The target was a multi-ubiquitin domain-containing protein from Alphaproteobacteria.

Target sequence: MAKGHDKFQFSVNGALHGTGDKVLDGSQIREIAGLEPASDFVLIQIEGGLARSISIEEEVKFASGEIAVFLSFTSDRTYNFTVNERGWEWGSPTILAADIYRYGEIDEELELILDSAGDAIIPSDGEVSLDGAGVERIRSREPKMVTIKVNGRPRTVEKRPHSYREIAAIAYPNPDFENFNYTITYLHGVHGAEGDLVEGETIQVKKGMVFNVRRSDKS

Starting binder sequence: MSEEYSEEWFDSEFKAASMMLKLDLKKAGGDEEKIKEAIEYFEEQMALKKELFKEFLKKEEEEARR

In silico complex, binder last:
Amino acid sequence: MAKGHDKFQFSVNGALHGTGDKVLDGSQIREIAGLEPASDFVLIQIEGGLARSISIEEEVKFASGEIAVFLSFTSDRTYNFTVNERGWEWGSPTILAADIYRYGEIDEELELILDSAGDAIIPSDGEVSLDGAGVERIRSREPKMVTIKVNGRPRTVEKRPHSYREIAAIAYPNPDFENFNYTITYLHGVHGAEGDLVEGETIQVKKGMVFNVRRSDKS
Amino acid sequence: MSEEYSEEWFDSEFKAASMMLKLDLKKAGGDEEKIKEAIEYFEEQMALKKELFKEFLKKEEEEARR
Repeated sequence: MAKGHDKFQFSVNGALHGTGDKVLDGSQIREIAGLEPASDFVLIQIEGGLARSISIEEEVKFASGEIAVFLSFTSDRTYNFTVNERGWEWGSPTILAADIYRYGEIDEELELILDSAGDAIIPSDGEVSLDGAGVERIRSREPKMVTIKVNGRPRTVEKRPHSYREIAAIAYPNPDFENFNYTITYLHGVHGAEGDLVEGETIQVKKGMVFNVRRSDKS
Repeated sequence: MSEEYSEEWFDSEFKAASMMLKLDLKKAGGDEEKIKEAIEYFEEQMALKKELFKEFLKKEEEEARR
């Protein structure tokens, strides 16, 4: 026997539901998902890189061939904040960084920062409290620091162009360019670049670059 | 910390050391002393990196027995 009456599908907390109706309101979505009484639950729709609250009377229009995504929370309030200056609504006093990346469609190579705390970095496996006095403002940005390898050892450096002399100094602190030559090779650069770095050049540093620096006497 | 000195790390380090040796030998030309120095440097670097990689392999074996 086919269960073939459901033209439209949606999920609530990962559980799949169906309906023959193109339009449901927030109370009907809660009822189908077994969220009773409806007034005890916040319903969040994930759409277009945003999380927004669906009120009990609010209509949601479904599209055939798409699965609308909802999250429900046992809560009597929503929590408001922003991600990259776009308004988000949530149903819990905390949100995982992983959820911000996933539902916000944010590139995992970017770091998240909390603007209200001096651009404090939000660890990718951490969370953000939404239960404070103010509205949390979260932004994504290129990481300021990355880890590279220099002579086989990890080094944390600024994600920016570095000069030949700066790279040599990482391997040999207080380098003496009058008495020594420093030969520098790299791999895993931007666009997979590899080669040597010579005096007067700079190189854009990125995560996972591998540098070797050999010091030798000037003849 | 747990990804330090992995197989991927060692493969990258070997390639990087090989690039250095190739460049050093090219610059040395036929100068026997410079050739010897370049080879000794390469061998010293690879010996150190092989020891670090061995420590990684021991750690992986111990974790697999958990």

All structures and effects on binding described here were computed, and none was measured.

In the first trial, the binder replacement M19N was judged neutral for predicted binding. M19, in helix 1, had rested against target residues L187, E194 and G195, whereas the shorter, polar asparagine only grazed L187 and E194. The close fit of methionine therefore seemed dispensable, and the starting sequence remained the best design so far.

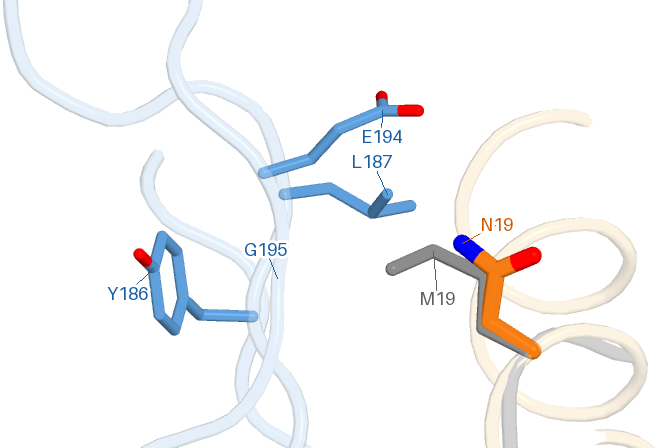
M19N near target L187, E194 and G195, with the old side chain in gray, the new one in orange and target residues in blue. Here and below, any dashes link polar atoms that lie close in one sampled model; the description keeps to bonds found in a majority of the models.

The M19K variant was predicted to lose affinity for the target. It could not be placed reliably, so no new contacts could be assigned. Since asparagine had been tolerated, the loss of methionine alone was an unlikely cause. A charged group may have been costly beside target L187, even with the acidic E194 nearby. M19 was kept.

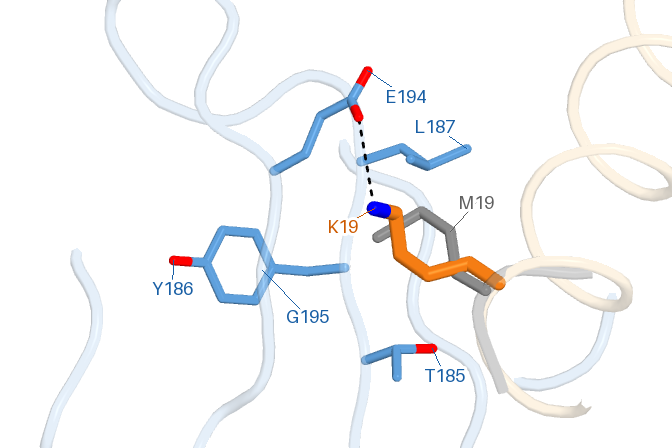
M19K with target T185, L187, E194 and G195.

For the D24Y variant, modelled binding deteriorated. Binder D24, in helix 1, had lain against target R214 and formed a salt bridge with it. Tyrosine is bulkier and lacks the negative charge for that pairing, which plausibly explained the result, although the variant's position on the target was uncertain. The aspartate stayed.

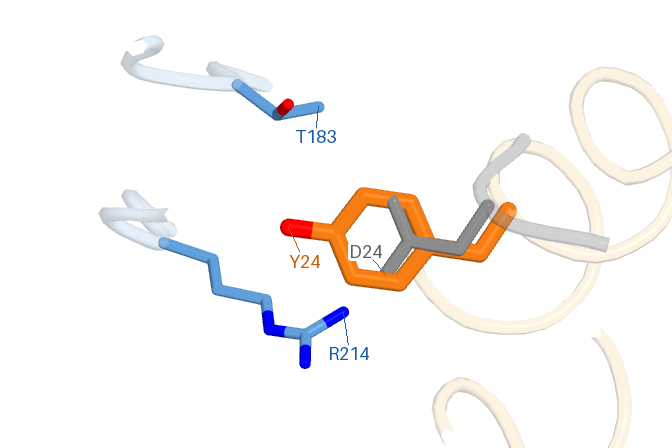
D24Y with target T183 and R214.

The net result of K49T was poorer predicted binding. Binder K49, in helix 2, had made only glancing contact with target N151, G152 and N212, and the variant gave no dependable binding geometry. Such light contacts did not readily explain the loss, though the short, branched threonine may have lacked the necessary reach. It was not adopted.

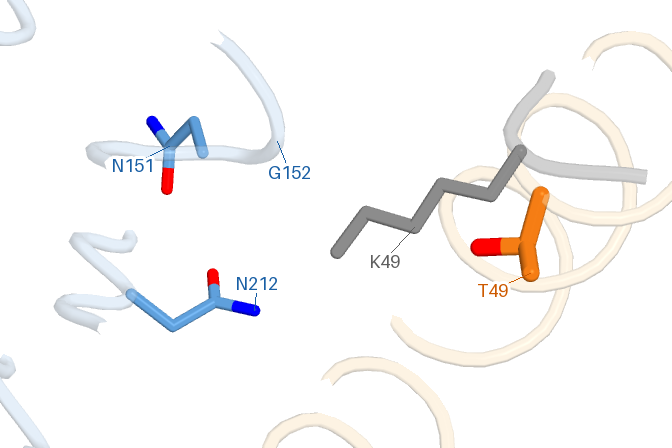
K49T with target N151, G152 and N212.

By the predictions, A17R was a large loss for binding. Binder A17, in helix 1, had just brushed target N212, and with arginine there the complex could not be modelled with confidence. An alanine with little contact can still occupy a tight space, and the long, charged side chain probably did not fit. The replacement was discarded.

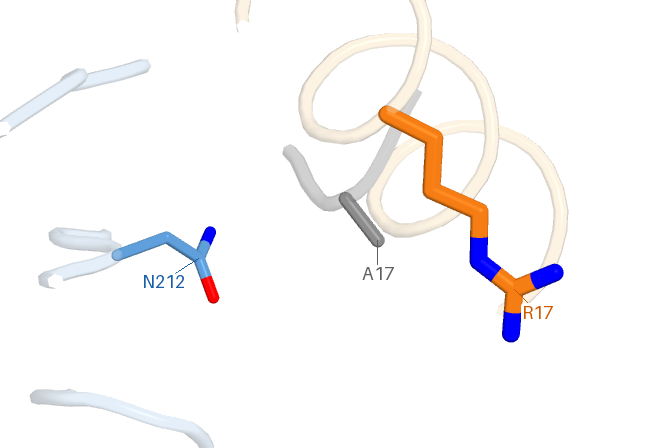
A17R beside target N212.

The A38E+K49I variant was expected to bind more weakly than the best design so far. Both positions lay in binder helix 2, where A38 had been at the fringe of target R214 and K49 had lightly touched N151, G152 and N212. Glutamate could in principle pair with the arginine, but no reliable arrangement emerged to show this. Removing K49 might have been enough, as with K49T, but the effects could not be separated. Neither replacement was kept.

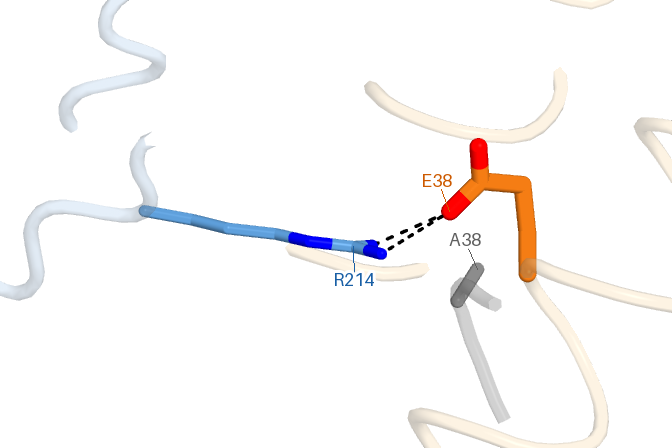
A38E beside target R214.

For A17Q+Y41L, predicted binding fell sharply, and the placement of the binder became uncertain. Binder Y41, in helix 2, had hydrogen-bonded to the backbone of target V213 and leaned on R214. Leucine offered neither a hydroxyl nor a flat ring, while glutamine added bulk where A17 had skimmed target N212. Either could have been responsible, and both were dropped.

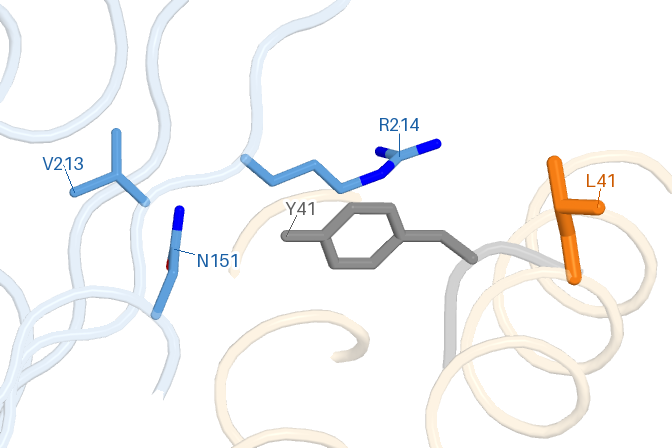
Y41L near target N151, V213 and R214, with the variant laid onto the earlier design's pose.

The outcome of A16Y was much poorer predicted binding. Binder A16, in helix 1, had sat directly against target L187, and the tyrosine variant found no convincing position on the target. The likely reason was that a methyl group let the helix lie close to the target's strands, leaving no room for an aromatic ring. Alanine was retained.

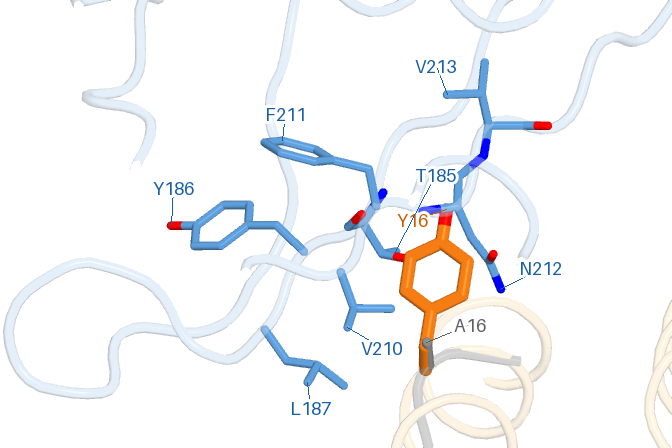
A16Y among target T185, L187, V210 and N212, with the variant superimposed on the earlier design's pose.

As modelled, K15H made little difference to binding. Binder K15, in helix 1, had contacted target L187 and formed a salt bridge with E194. Histidine preserved the L187 contact and hydrogen-bonded to E194 instead, suggesting that a polar partner could serve without a full positive charge. With no advantage to the exchange, K15 stayed.

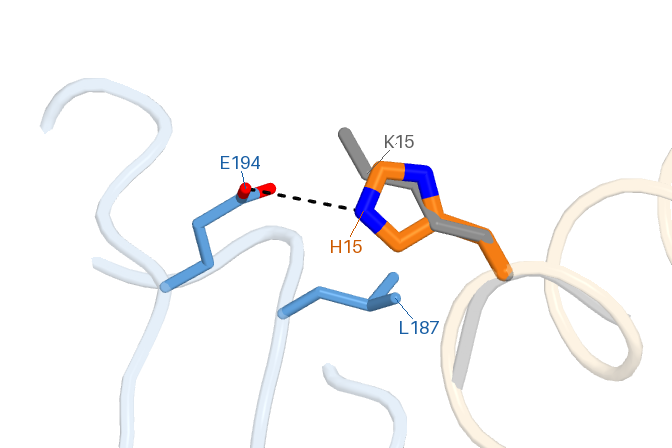
K15H with target L187 and E194.

The A17S variant was predicted to gain affinity for the target. Serine, like alanine before it, made only marginal contact with target N212, so the contacts did not explain the gain. A small hydroxyl-bearing side chain may have suited the neighboring amide without the crowding suspected for arginine and glutamine. This variant became the best design so far, and S17 was carried forward.

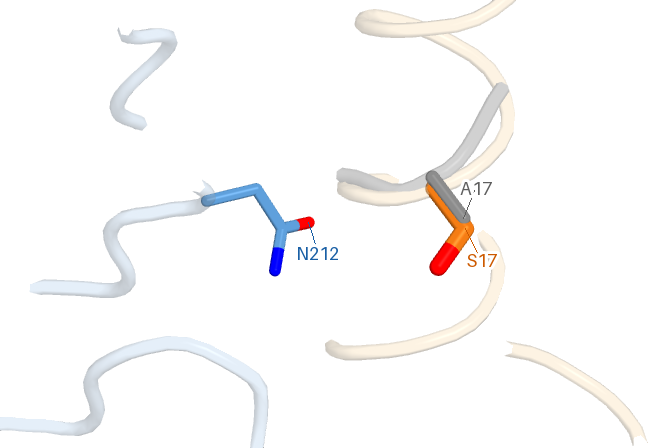
A17S beside target N212.

For the K49Q variant, computed binding worsened. The light contacts of binder K49 with target N151, G152 and N212 gave way to an ill-defined complex. Glutamine is fairly long and polar, yet it fared no better than threonine. Every replacement here had removed the positive charge and shortened the side chain, so either property of lysine may have mattered. K49 was kept.

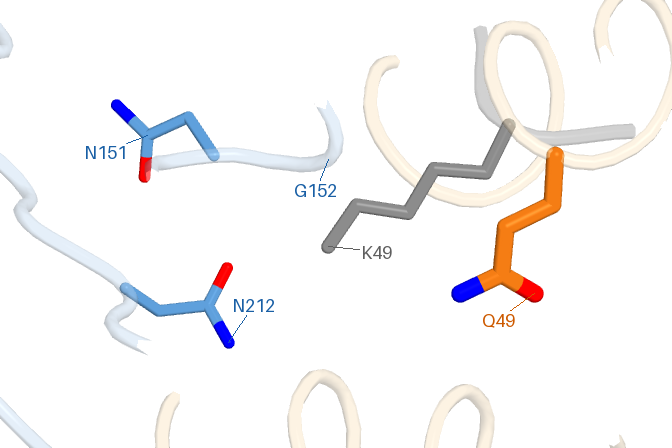
K49Q with target N151, G152 and N212.

On balance, M19F left predicted binding about the same. Phenylalanine maintained the methionine's contacts with target L187, E194 and G195 and also reached T185. Elsewhere, the backbone of binder A16 gained a hydrogen bond to target N212, and binder K27 formed a salt bridge with target D196. However, binder S12 lost its hydrogen bond to target H188, and binder K15 lost both its L187 contact and its E194 salt bridge. These shifts appeared to cancel, and the replacement was not adopted.

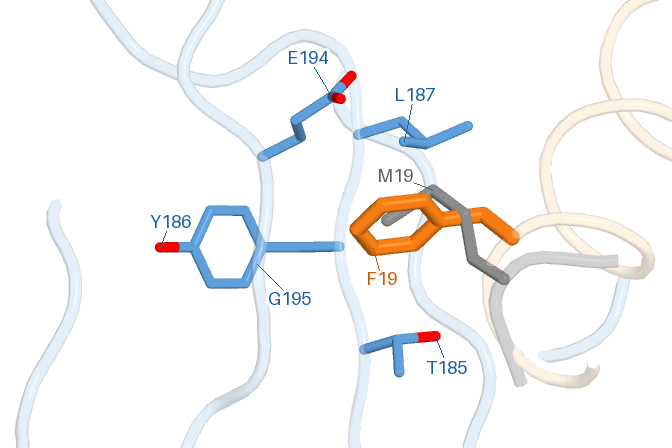
M19F with target T185, L187, E194 and G195.

In the predictions, E13R was a major setback for binding. Binder E13, in helix 1, had lain against target G152 and hydrogen-bonded to its backbone. The arginine variant could not be positioned with any certainty. It put a larger, positive side chain near target K149 and R153, so repulsion, crowding or the loss of a hydrogen-bond acceptor could each have contributed. E13 remained.

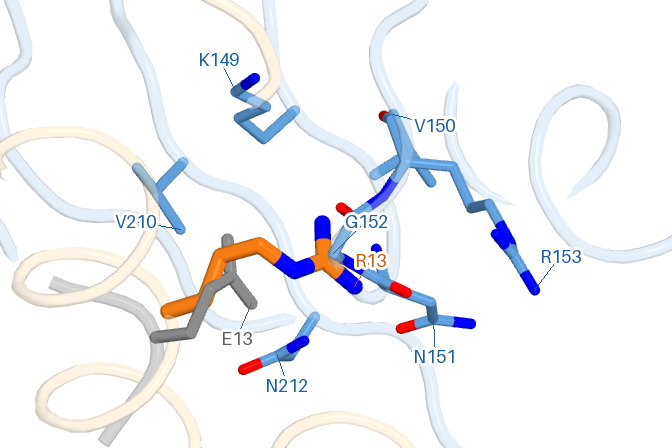
E13R near target K149, G152, R153 and N212, with the variant laid onto the earlier design's pose.

The W9F variant was expected to keep the affinity of the best design so far. Binder W9, in helix 1, had rested on target K149 and G152 and donated a hydrogen bond to the G152 backbone. Phenylalanine lost that bond but still covered both residues, which suggested that the aromatic surface mattered more than the indole nitrogen. W9 was left in place.

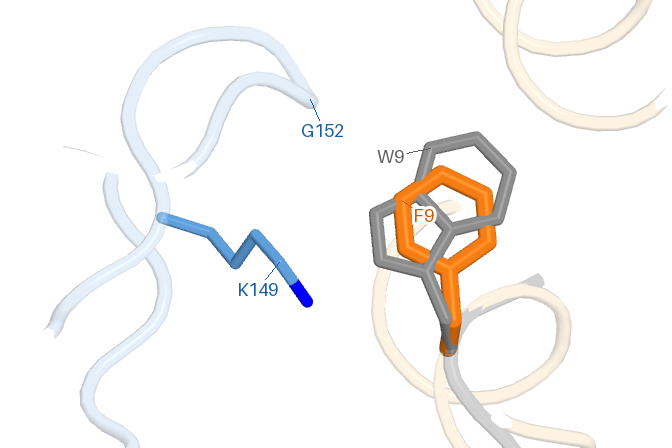
W9F with target K149 and G152.

For M20N+Y41F, predicted binding improved greatly. Binder M20, in helix 1, had spread across target T183, T185, N212, V213 and R214. The smaller asparagine stayed against T183, T185 and N212 and hydrogen-bonded to the backbone of T183 and N212, as an amide can where strands expose their main chain. Binder F41 gave up the tyrosine's hydrogen bond to target V213 but lay against both V213 and R214.

The surrounding contacts also shifted. Binder E13 reached target V210, while binder A16 met target N212 and formed a backbone hydrogen bond to T185. Binder W9 lost contact with target G152, as did binder M19 with target L187 and E194. The helix may have settled into a better polar fit, but neither replacement was tried alone, so the credit belonged to the pair. Both were carried forward in the new best design so far.

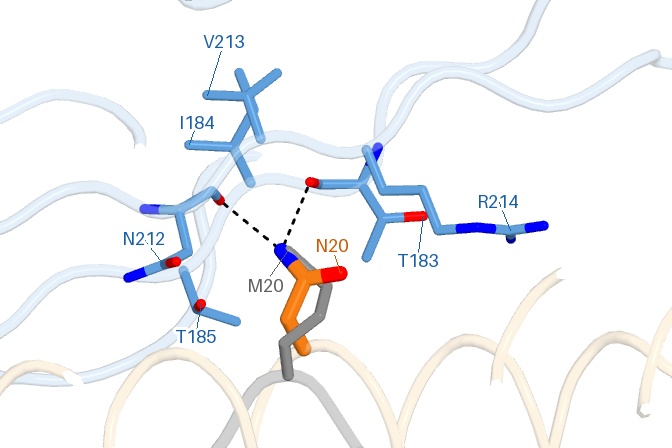
M20N with target T183, T185, N212, V213 and R214.

The verdict on E13Y was far poorer predicted binding. Binder E13 now rested against target V210 and hydrogen-bonded to N212, and no trustworthy complex was obtained with tyrosine. Like arginine, tyrosine added bulk and removed the carboxylate. Because it is uncharged, repulsion alone could not account for both results, and the size or acidity of glutamate was the likelier requirement. E13 was retained.

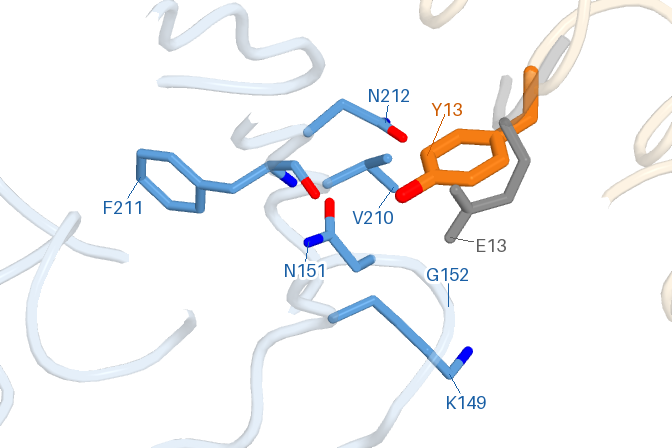
E13Y near target K149, G152, V210 and N212, with the variant superimposed on the earlier design's pose.

The best design overall carried A17S+M20N+Y41F. It was predicted to bind far better than the starting design, and its interface was modelled with confidence.

Final binder sequence: MSEEYSEEWFDSEFKASSMNLKLDLKKAGGDEEKIKEAIEFFEEQMALKKELFKEFLKKEEEEARR

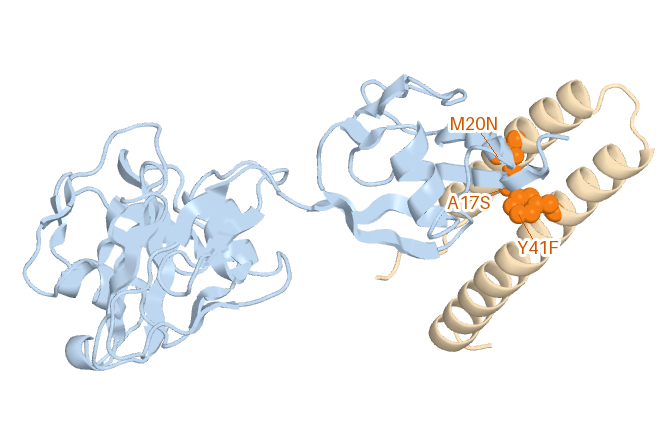
The whole final complex, with the target in pale blue, the binder in pale orange and the side chains that differ from the start as orange spheres.

Overall, the predictions favored a helix lying close along the target's strands, with small residues at its center and polar groups directed at target T183, T185 and N212. On the binder, this meant alanine at 16 against target L187, serine at 17, which hydrogen-bonded to target N212 in the final complex, and asparagine at 20 bonding to the target backbone. That asparagine was favored together with phenylalanine at 41, over target V213 and R214.

Around this center, the predictions favored glutamate at binder position 13 for target V210 and N212, aspartate at 24 for target R214, and lysine at 49, which finally lay against target N151 and G152 and hydrogen-bonded to N212. Other binder positions were more permissive, accepting tryptophan or phenylalanine at 9, lysine or histidine at 15, and methionine, asparagine or phenylalanine at 19. The changes to avoid were bulky side chains at 16 or 17, lysine at 19, large non-acidic residues at 13 or 24, and loss of the lysine at 49.